# Designing a minibinder for the stress protein CsbD

A small, polar serine sits among the hydrophobic side chains of one helix in the general stress protein CsbD from Chitinophaga. That helix and a few nearby residues form the target site for a helical minibinder of 92 residues.

Target sequence, possibly one domain of the protein: MKIQLHNWWELKKRLQKRYSHLSEEDLTYEYGKEQELIVRLQKKTGTSHDDMVRIIKSFQVAYLQHELL

Starting binder: SAAETRAILKKMTMRQLFDLLGRAIDRLEATIRALRRARREGASRGRVRRLEQQVRDGVLLLFLIHEQLAVREARRRARAAAGLPPHPLDVD

Structure prediction before any mutation:
């Protein structure tokens, strides 16, 4: 299962707010390196892969309201 | 209401919260697709407004789930720092 990241800057802000102990280094991302980010977030948060994907997807889907409403 | 939803979420296990998050994402995505279709097909103003409200409700539910997950994470961290076992609702 592959996740696509949209609006990285907004996602990063949401992740920082949700996980206040993450450093800027923890929140590094390059296009095509989504799995490296997910693995790092799993380690830093103690969250399973599938649950981390759900968290990220929920932020991205919720952000769509700004384009639709 | 949001207060009633918070009360329900507060009693859930971590597994239940993440399962609900998955279902809430799926429902919200389906609602967004329905809204886009309704706009494209020229649906009535009333139907479009109802779908827009459903999108808002879906986003609120995601927010409330995340709010509860954050409470769980903070409690896990506090108990770990105190040398206590995790709270029963905070484990998978």
């Amino acid at each position: 299962m592959k996740i696509q990241l949209h609006n990285w800057w907004e996602l990063k802000k949401r992740l920082q707010k949700r996980y206040s102990h993450l450093s800027e280094e923890d929140l590094t991302y390059e296009y095509g390196k989504e799995q490296e980010l997910i693995v790092r977030l799993q380690k830093k948060t103690g969250t399973s892969h599938d649950d981390m994907v759900r968290i990220i997807k929920s932020f991205q889907v919720a952000y769509l309201q700004h384009e639709l409403l | 209401s949001a207060a009633e939803t918070r009360a329900i979420l507060k009693k859930m296990t971590m597994r239940q919260l993440f399962d609900l998050l998955g279902r809430a994402i799926d429902r919200l995505e389906a609602t967004i697709r329905a809204l886009r279709r309704a706009r494209r097909e020229g649906a009535s103003r009333g139907r479009v407004r109802r779908l827009e409200q459903q999108v808002r409700d879906g986003v609120l539910l995601l927010f409330l789930i995340h709010e509860q997950l954050a409470v769980r994470e903070a409690r896990r961290r506090a108990r770990a720092a105190a040398g206590l076992p995790p709270h029963p609702l905070d484990v998978d």

Every structure and change in binding described here comes from computation, with nothing measured. Each candidate is made from the best design so far, called the parent, and compared with it. All edits are to the binder.

## Leu28Asn

What happens when a leucine in helix 2 becomes a polar asparagine?

The edit is expected to hurt. Both side chains lie against the target's Val61, but an amide pays a price for leaving water, and valine's side chain offers no hydrogen bond in return. That probably outweighs some added packing by helix 3.

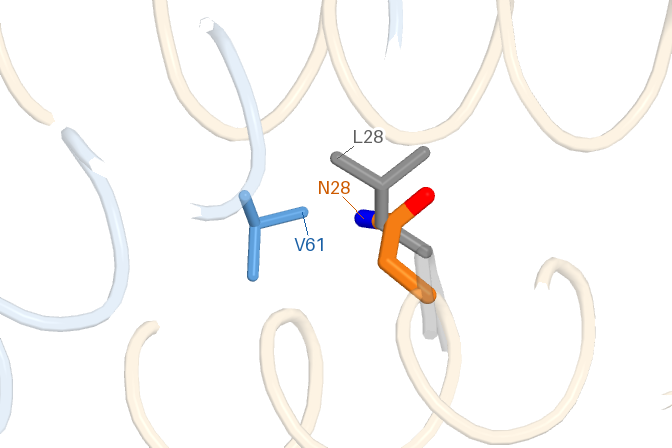
Leu28Asn beside the target's Val61, with the old side chain gray, the new one orange and target residues blue. Only one of the repeated predictions is pictured each time, with dashes for its possible hydrogen bonds; the text goes by what most predictions agree on, which may be fewer bonds.

## Phe18Tyr + His66Ile

How does the binder fare with an added hydroxyl in helix 2 and an isoleucine in helix 3?

It is far less likely to bind, by the model, and no reliable complex emerges. In the parent, Phe18 rests on the target's Asp51 and Ile55, while His66 touches Ile55 and Phe59 and hydrogen-bonds to Ser58. Isoleucine cannot make that bond, and tyrosine's hydroxyl may fit poorly, but either edit could be responsible.

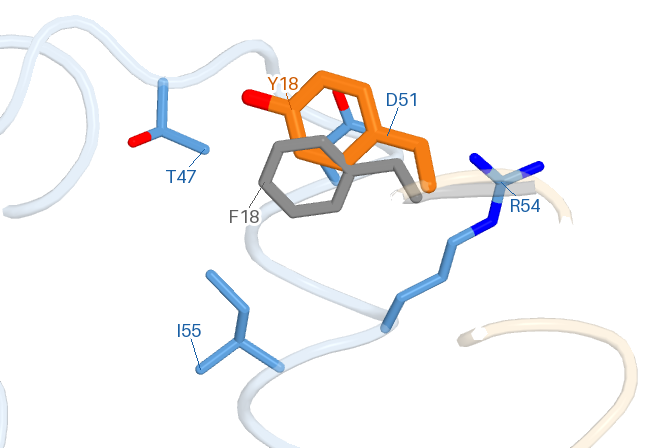
Phe18Tyr, overlaid on the parent's pose, with the target's Thr47, Asp51, Arg54 and Ile55.

## Leu60Phe

Does an aromatic ring at this helix 3 position matter?

It is predicted to be tolerated, without benefit. Neither leucine nor phenylalanine makes lasting contact with the target, so the extra hydrophobic surface apparently goes unused. Leu60 stays.

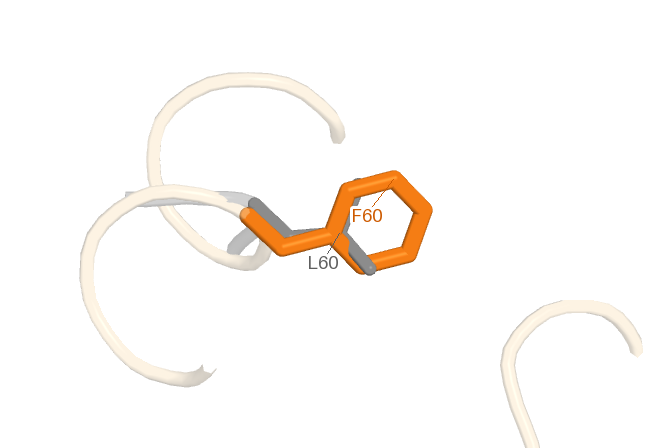
Leu60Phe, with no target residue close enough to be drawn.

## Glu73Gln

What follows from removing a negative charge late in helix 3?

This edit is expected to help, and the candidate becomes the parent. Glu73 forms a salt bridge with the target's Arg18 and leans on Tyr19. Gln73 instead lies against the target's Thr45 and hydrogen-bonds to its backbone. The binder's Phe63 and His66 now pack on Arg18, and its Phe18 reaches Thr47.

Unlike a charged glutamate, glutamine can donate hydrogen bonds as well as accept them. That versatility, together with the new packing, may be worth more than the salt bridge.

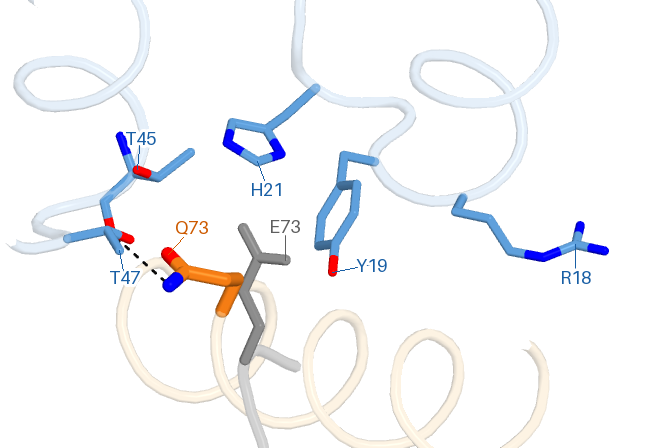
Glu73Gln with the target's Arg18, Tyr19, His21, Thr45 and Thr47.

## Leu9Phe + His66Asn

What is the effect of a larger residue in helix 1 and a smaller one in helix 3?

The pair is computed to be favorable, and both edits pass into the new parent. Position 9 has no stable target contact before or after. His66 packs on the target's Arg18, Ile55 and Phe59 and hydrogen-bonds to Tyr19 and Ser58. Asn66 gives up that packing and bonds to Arg18 and Ser58.

The binder's Gln73 also bonds to Arg18, Ala70 settles against it, and Leu21 reaches Ser58, while some other packing disappears. A compact amide plausibly suits this polar patch, but neither edit is tested alone, so the credit cannot be assigned.

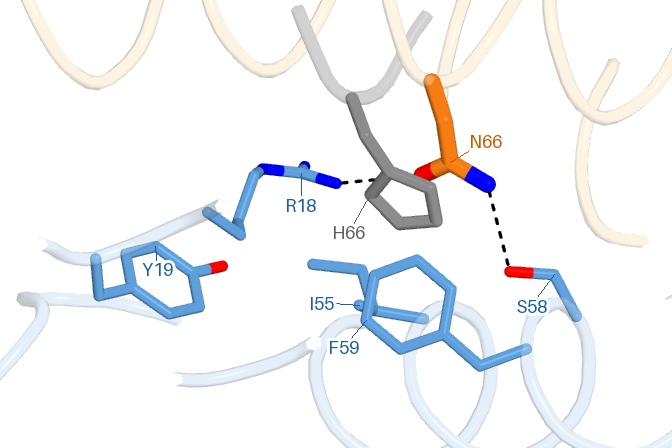
His66Asn with the target's Arg18, Tyr19, Ile55, Ser58 and Phe59.

## Leu21Trp

How does tryptophan do in place of this helix 2 leucine?

It is predicted to be severely damaging. Leu21 nestles against the target's Arg54, Ile55 and Ser58, whereas with tryptophan the model finds no convincing placement for the binder. The rigid double ring is probably too large for the space between the helices.

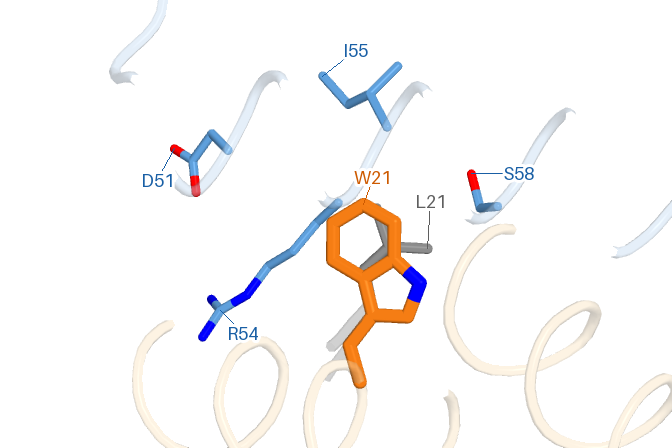
Leu21Trp with the target's Asp51, Arg54, Ile55 and Ser58.

## Gly46Ala

Does adding a methyl group in helix 3 change anything?

The computed effect is neutral. Alanine generally favors helices more than glycine does, but neither residue engages the target here. The binder's Ile32 loses touch with Leu64 at no evident cost, and the parent is retained.

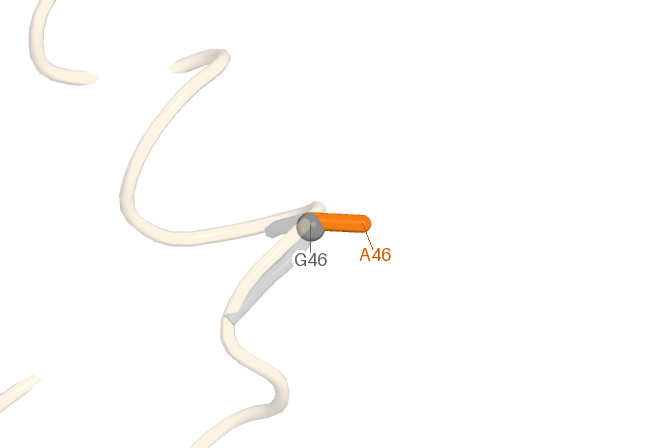
Gly46Ala, with no target residue near enough to appear.

## Phe18Leu + Leu62Phe

What if a phenylalanine in helix 2 and a leucine in helix 3 trade identities?

The swap is expected to hurt badly. Leu18 still touches the target's Asp51 and Ile55, and Phe62 keeps Ser58 while adding Val61. Helix 3 gains other contacts too, but in helix 2, Ile25 loses Ser58, and Leu28 and Glu29 lose Val61.

The ring at 62 may push helix 2 away, or leucine may cover too little surface at 18. This candidate cannot separate the two.

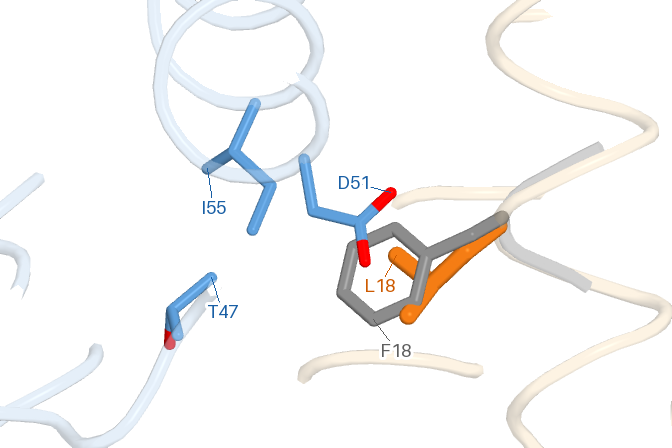
Phe18Leu with the target's Thr47, Asp51 and Ile55.

## Leu21Gly

What comes of removing the side chain at position 21?

Binding becomes much less likely, by the model, which yields no dependable complex. Glycine cannot replace leucine's packing on the target's Arg54, Ile55 and Ser58, and it may also loosen helix 2. Together with the tryptophan result, this suggests a space that needs filling but has limited room.

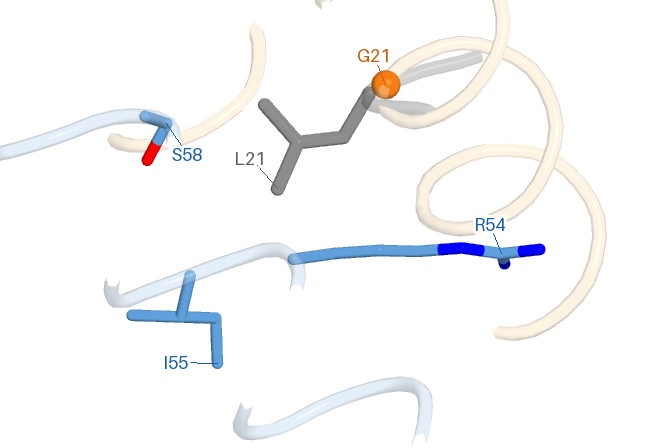
Leu21Gly with the target's Arg54, Ile55 and Ser58.

## Asn66Lys + Leu69Arg

How do two added positive charges in helix 3 affect the design?

They are computed to be highly unfavorable, leaving the binder's placement uncertain. In the parent, Asn66 hydrogen-bonds to the target's Arg18 and Ser58, and Leu69 only grazes Arg18. Both replacements would put positive charge near that arginine, so repulsion and lost hydrogen bonding are plausible causes. Each edit's share is unknown.

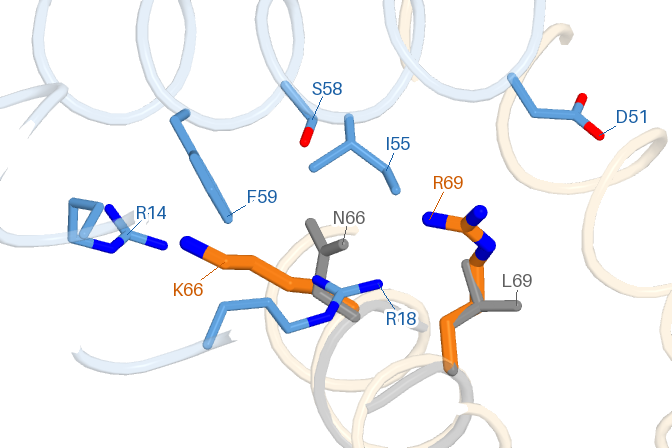
Asn66Lys + Leu69Arg, overlaid on the parent's pose, with the target's Arg14, Arg18, Asp51, Ile55, Ser58 and Phe59.

## Leu28Ile

What does leucine's isomer do at position 28?

The model predicts that it is tolerated, and the parent keeps Leu28. Isoleucine also packs on the target's Val61, with contacts gained and lost elsewhere. Since asparagine is predicted to hurt here, hydrophobic character seems to matter more than exact branching.

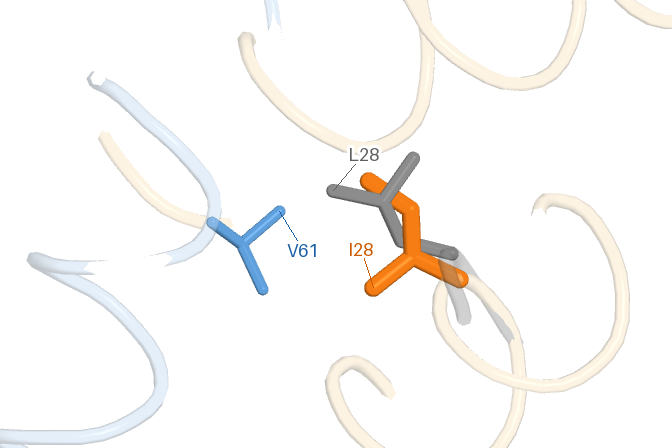
Leu28Ile beside the target's Val61.

## Arg76Gln

What happens when an arginine near the end of helix 3 becomes glutamine?

Little change in binding is expected. Arg76 merely brushes the target's Gly46, and Gln76 has no persistent partner. So marginal a contact seems to contribute little, and the edit is not kept.

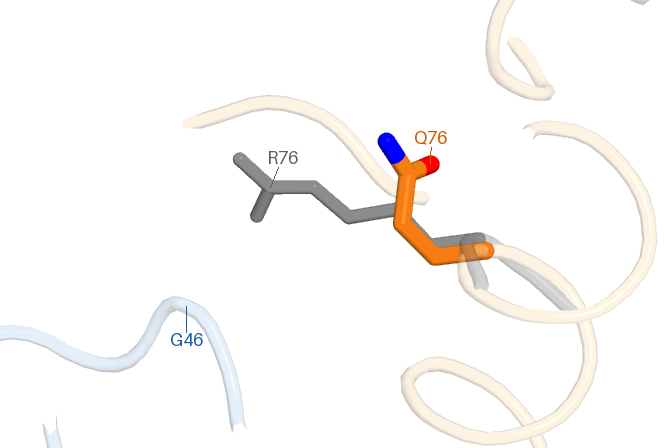
Arg76Gln near the target's Gly46.

## Leu21Met + Glu52Lys

How does a methionine in helix 2 combine with a charge reversal in helix 3?

The combination is predicted to be tolerated but does not replace the parent. Met21 holds the target's Arg54 and Ile55 while losing Ser58, and some packing elsewhere lapses. Flexible and close to leucine in size, methionine probably adapts to the space.

Lys52 lies against the target's Leu69 as Glu52 does, suggesting that this contact relies on the side chain's carbon stem more than its charge. The two edits could also offset each other.

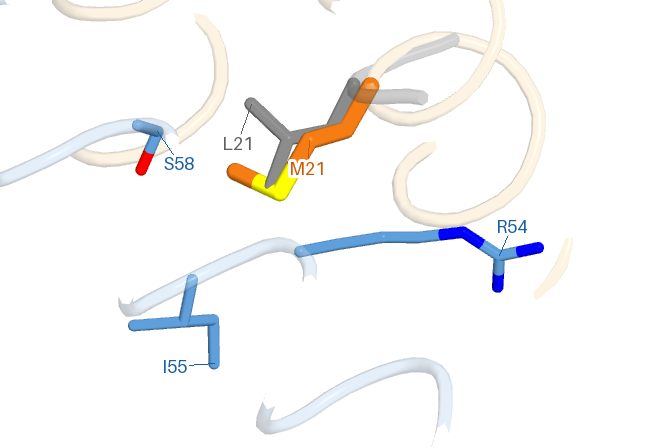
Leu21Met with the target's Arg54, Ile55 and Ser58.

## Asp92Thr

Does it matter whether the binder's last residue is acidic?

By the model, it makes no appreciable difference, and Asp92 stays. It sits near the like-charged Asp51 of the target, whereas Thr92 has no regular contact. A loop end can usually move and stay hydrated, so the repulsion may be weak to begin with.

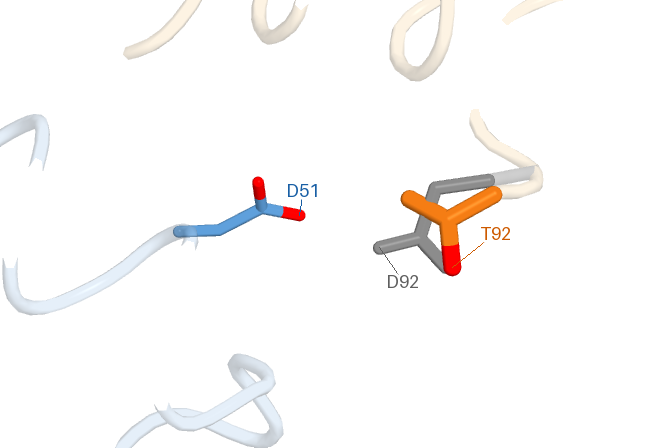
Asp92Thr near the target's Asp51.

## Glu29Gln

What does an amide in place of this helix 2 carboxylate do?

The edit is computed to be neutral and is set aside. Both residues pack on the target's Val61, and Gln29 adds a hydrogen bond to Lys57. Glu29 forms a salt bridge with that lysine in the starting design, though not in this parent. The new bond may simply replace one with water.

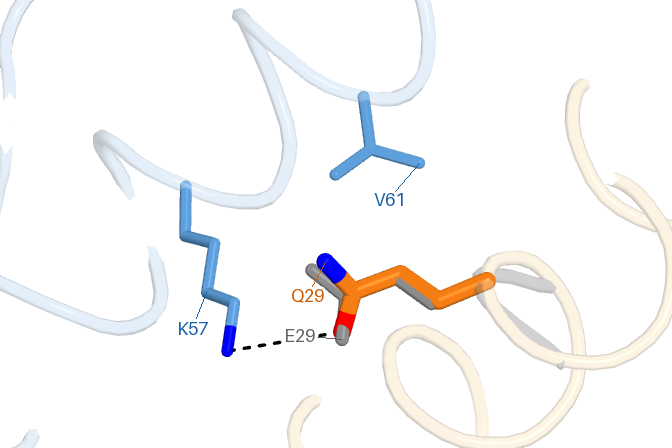
Glu29Gln with the target's Lys57 and Val61.

## Leu21Trp + Val55Phe

What results from placing aromatic rings in both helix 2 and helix 3?

The pair is expected to hurt severely, with no credible bound arrangement. The parent's Leu21 packs on the target's Arg54, Ile55 and Ser58, and its Val55 on Leu69. Leu21Trp alone has the same outcome, so all that can be said of Val55Phe is that it provides no rescue.

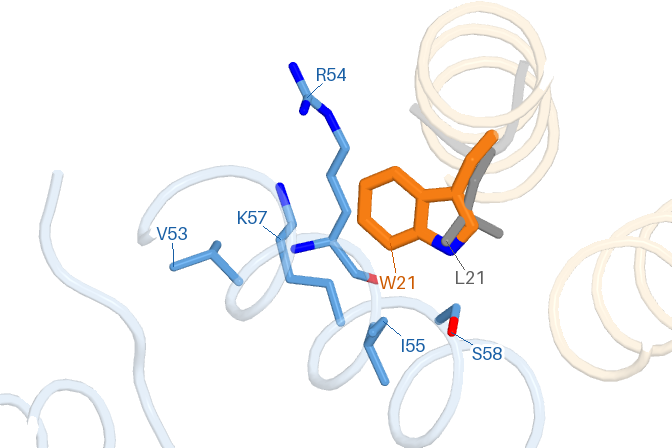
Leu21Trp, overlaid on the parent's pose, with the target's Val53, Arg54, Ile55, Lys57 and Ser58.

## Leu21Phe

How does a single aromatic ring fare at position 21?

It is predicted to be damaging, though less so than tryptophan. Phe21 retains leucine's contacts with the target's Arg54, Ile55 and Ser58. Farther along helix 2, however, Ile25 loses Ser58, Glu29 loses Val61 and Ile32 loses Leu64. The ring may act as a wedge, keeping its own partners while displacing its neighbors.

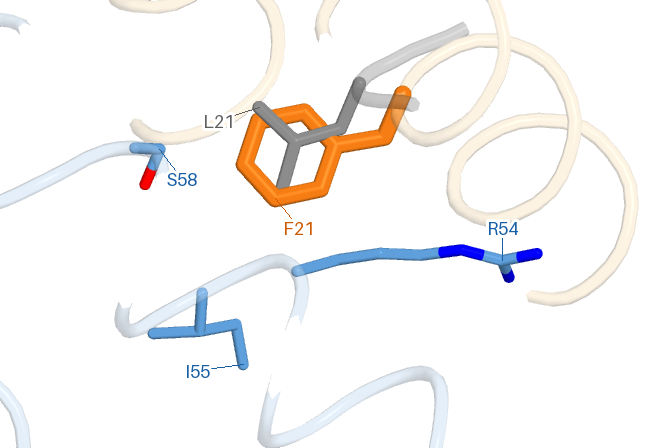
Leu21Phe with the target's Arg54, Ile55 and Ser58.

## The final design

The best design overall carries Leu9Phe + His66Asn + Glu73Gln. By the model, it is far more likely to bind than the starting design, and its interface is predicted with confidence.

Final sequence: SAAETRAIFKKMTMRQLFDLLGRAIDRLEATIRALRRARREGASRGRVRRLEQQVRDGVLLLFLINEQLAVRQARRRARAAAGLPPHPLDVD

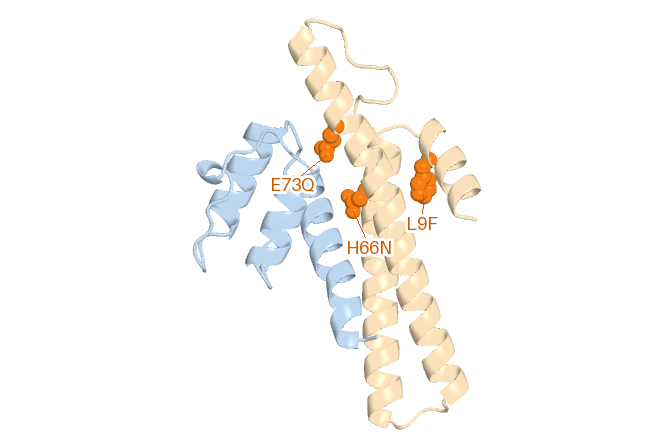
The whole final complex, with the target pale blue, the binder pale orange and side chains that differ from the start as orange spheres.

## What this target wants from a binder

The predictions favor a well-fitted hydrophobic stripe along binder helix 2. Phe18, Leu21, Ile25, Leu28 and Ile32 follow the target from Asp51 to Leu68, supported by Val55, Val59 and Leu62 in helix 3. Position 21 does best with a medium-sized, nonaromatic side chain, leucine or possibly methionine, and position 28 with leucine or isoleucine against Val61. Phe18 and Leu62 are safest kept, though neither is tested alone.

Around the target's Arg18, the predictions favor neutral hydrogen-bonding groups. In the final model, the binder's Asn66 links Arg18 and Ser58, and its Gln73 bonds to Arg18, Tyr19 and Thr47.

They argue against glycine or aromatic rings at binder position 21, asparagine at 28, and paired positive charges at 66 and 69. The edits tried at 29, 46, 60, 76 and 92 bring no predicted gain, leaving close hydrophobic fit and well-placed amides as the priorities.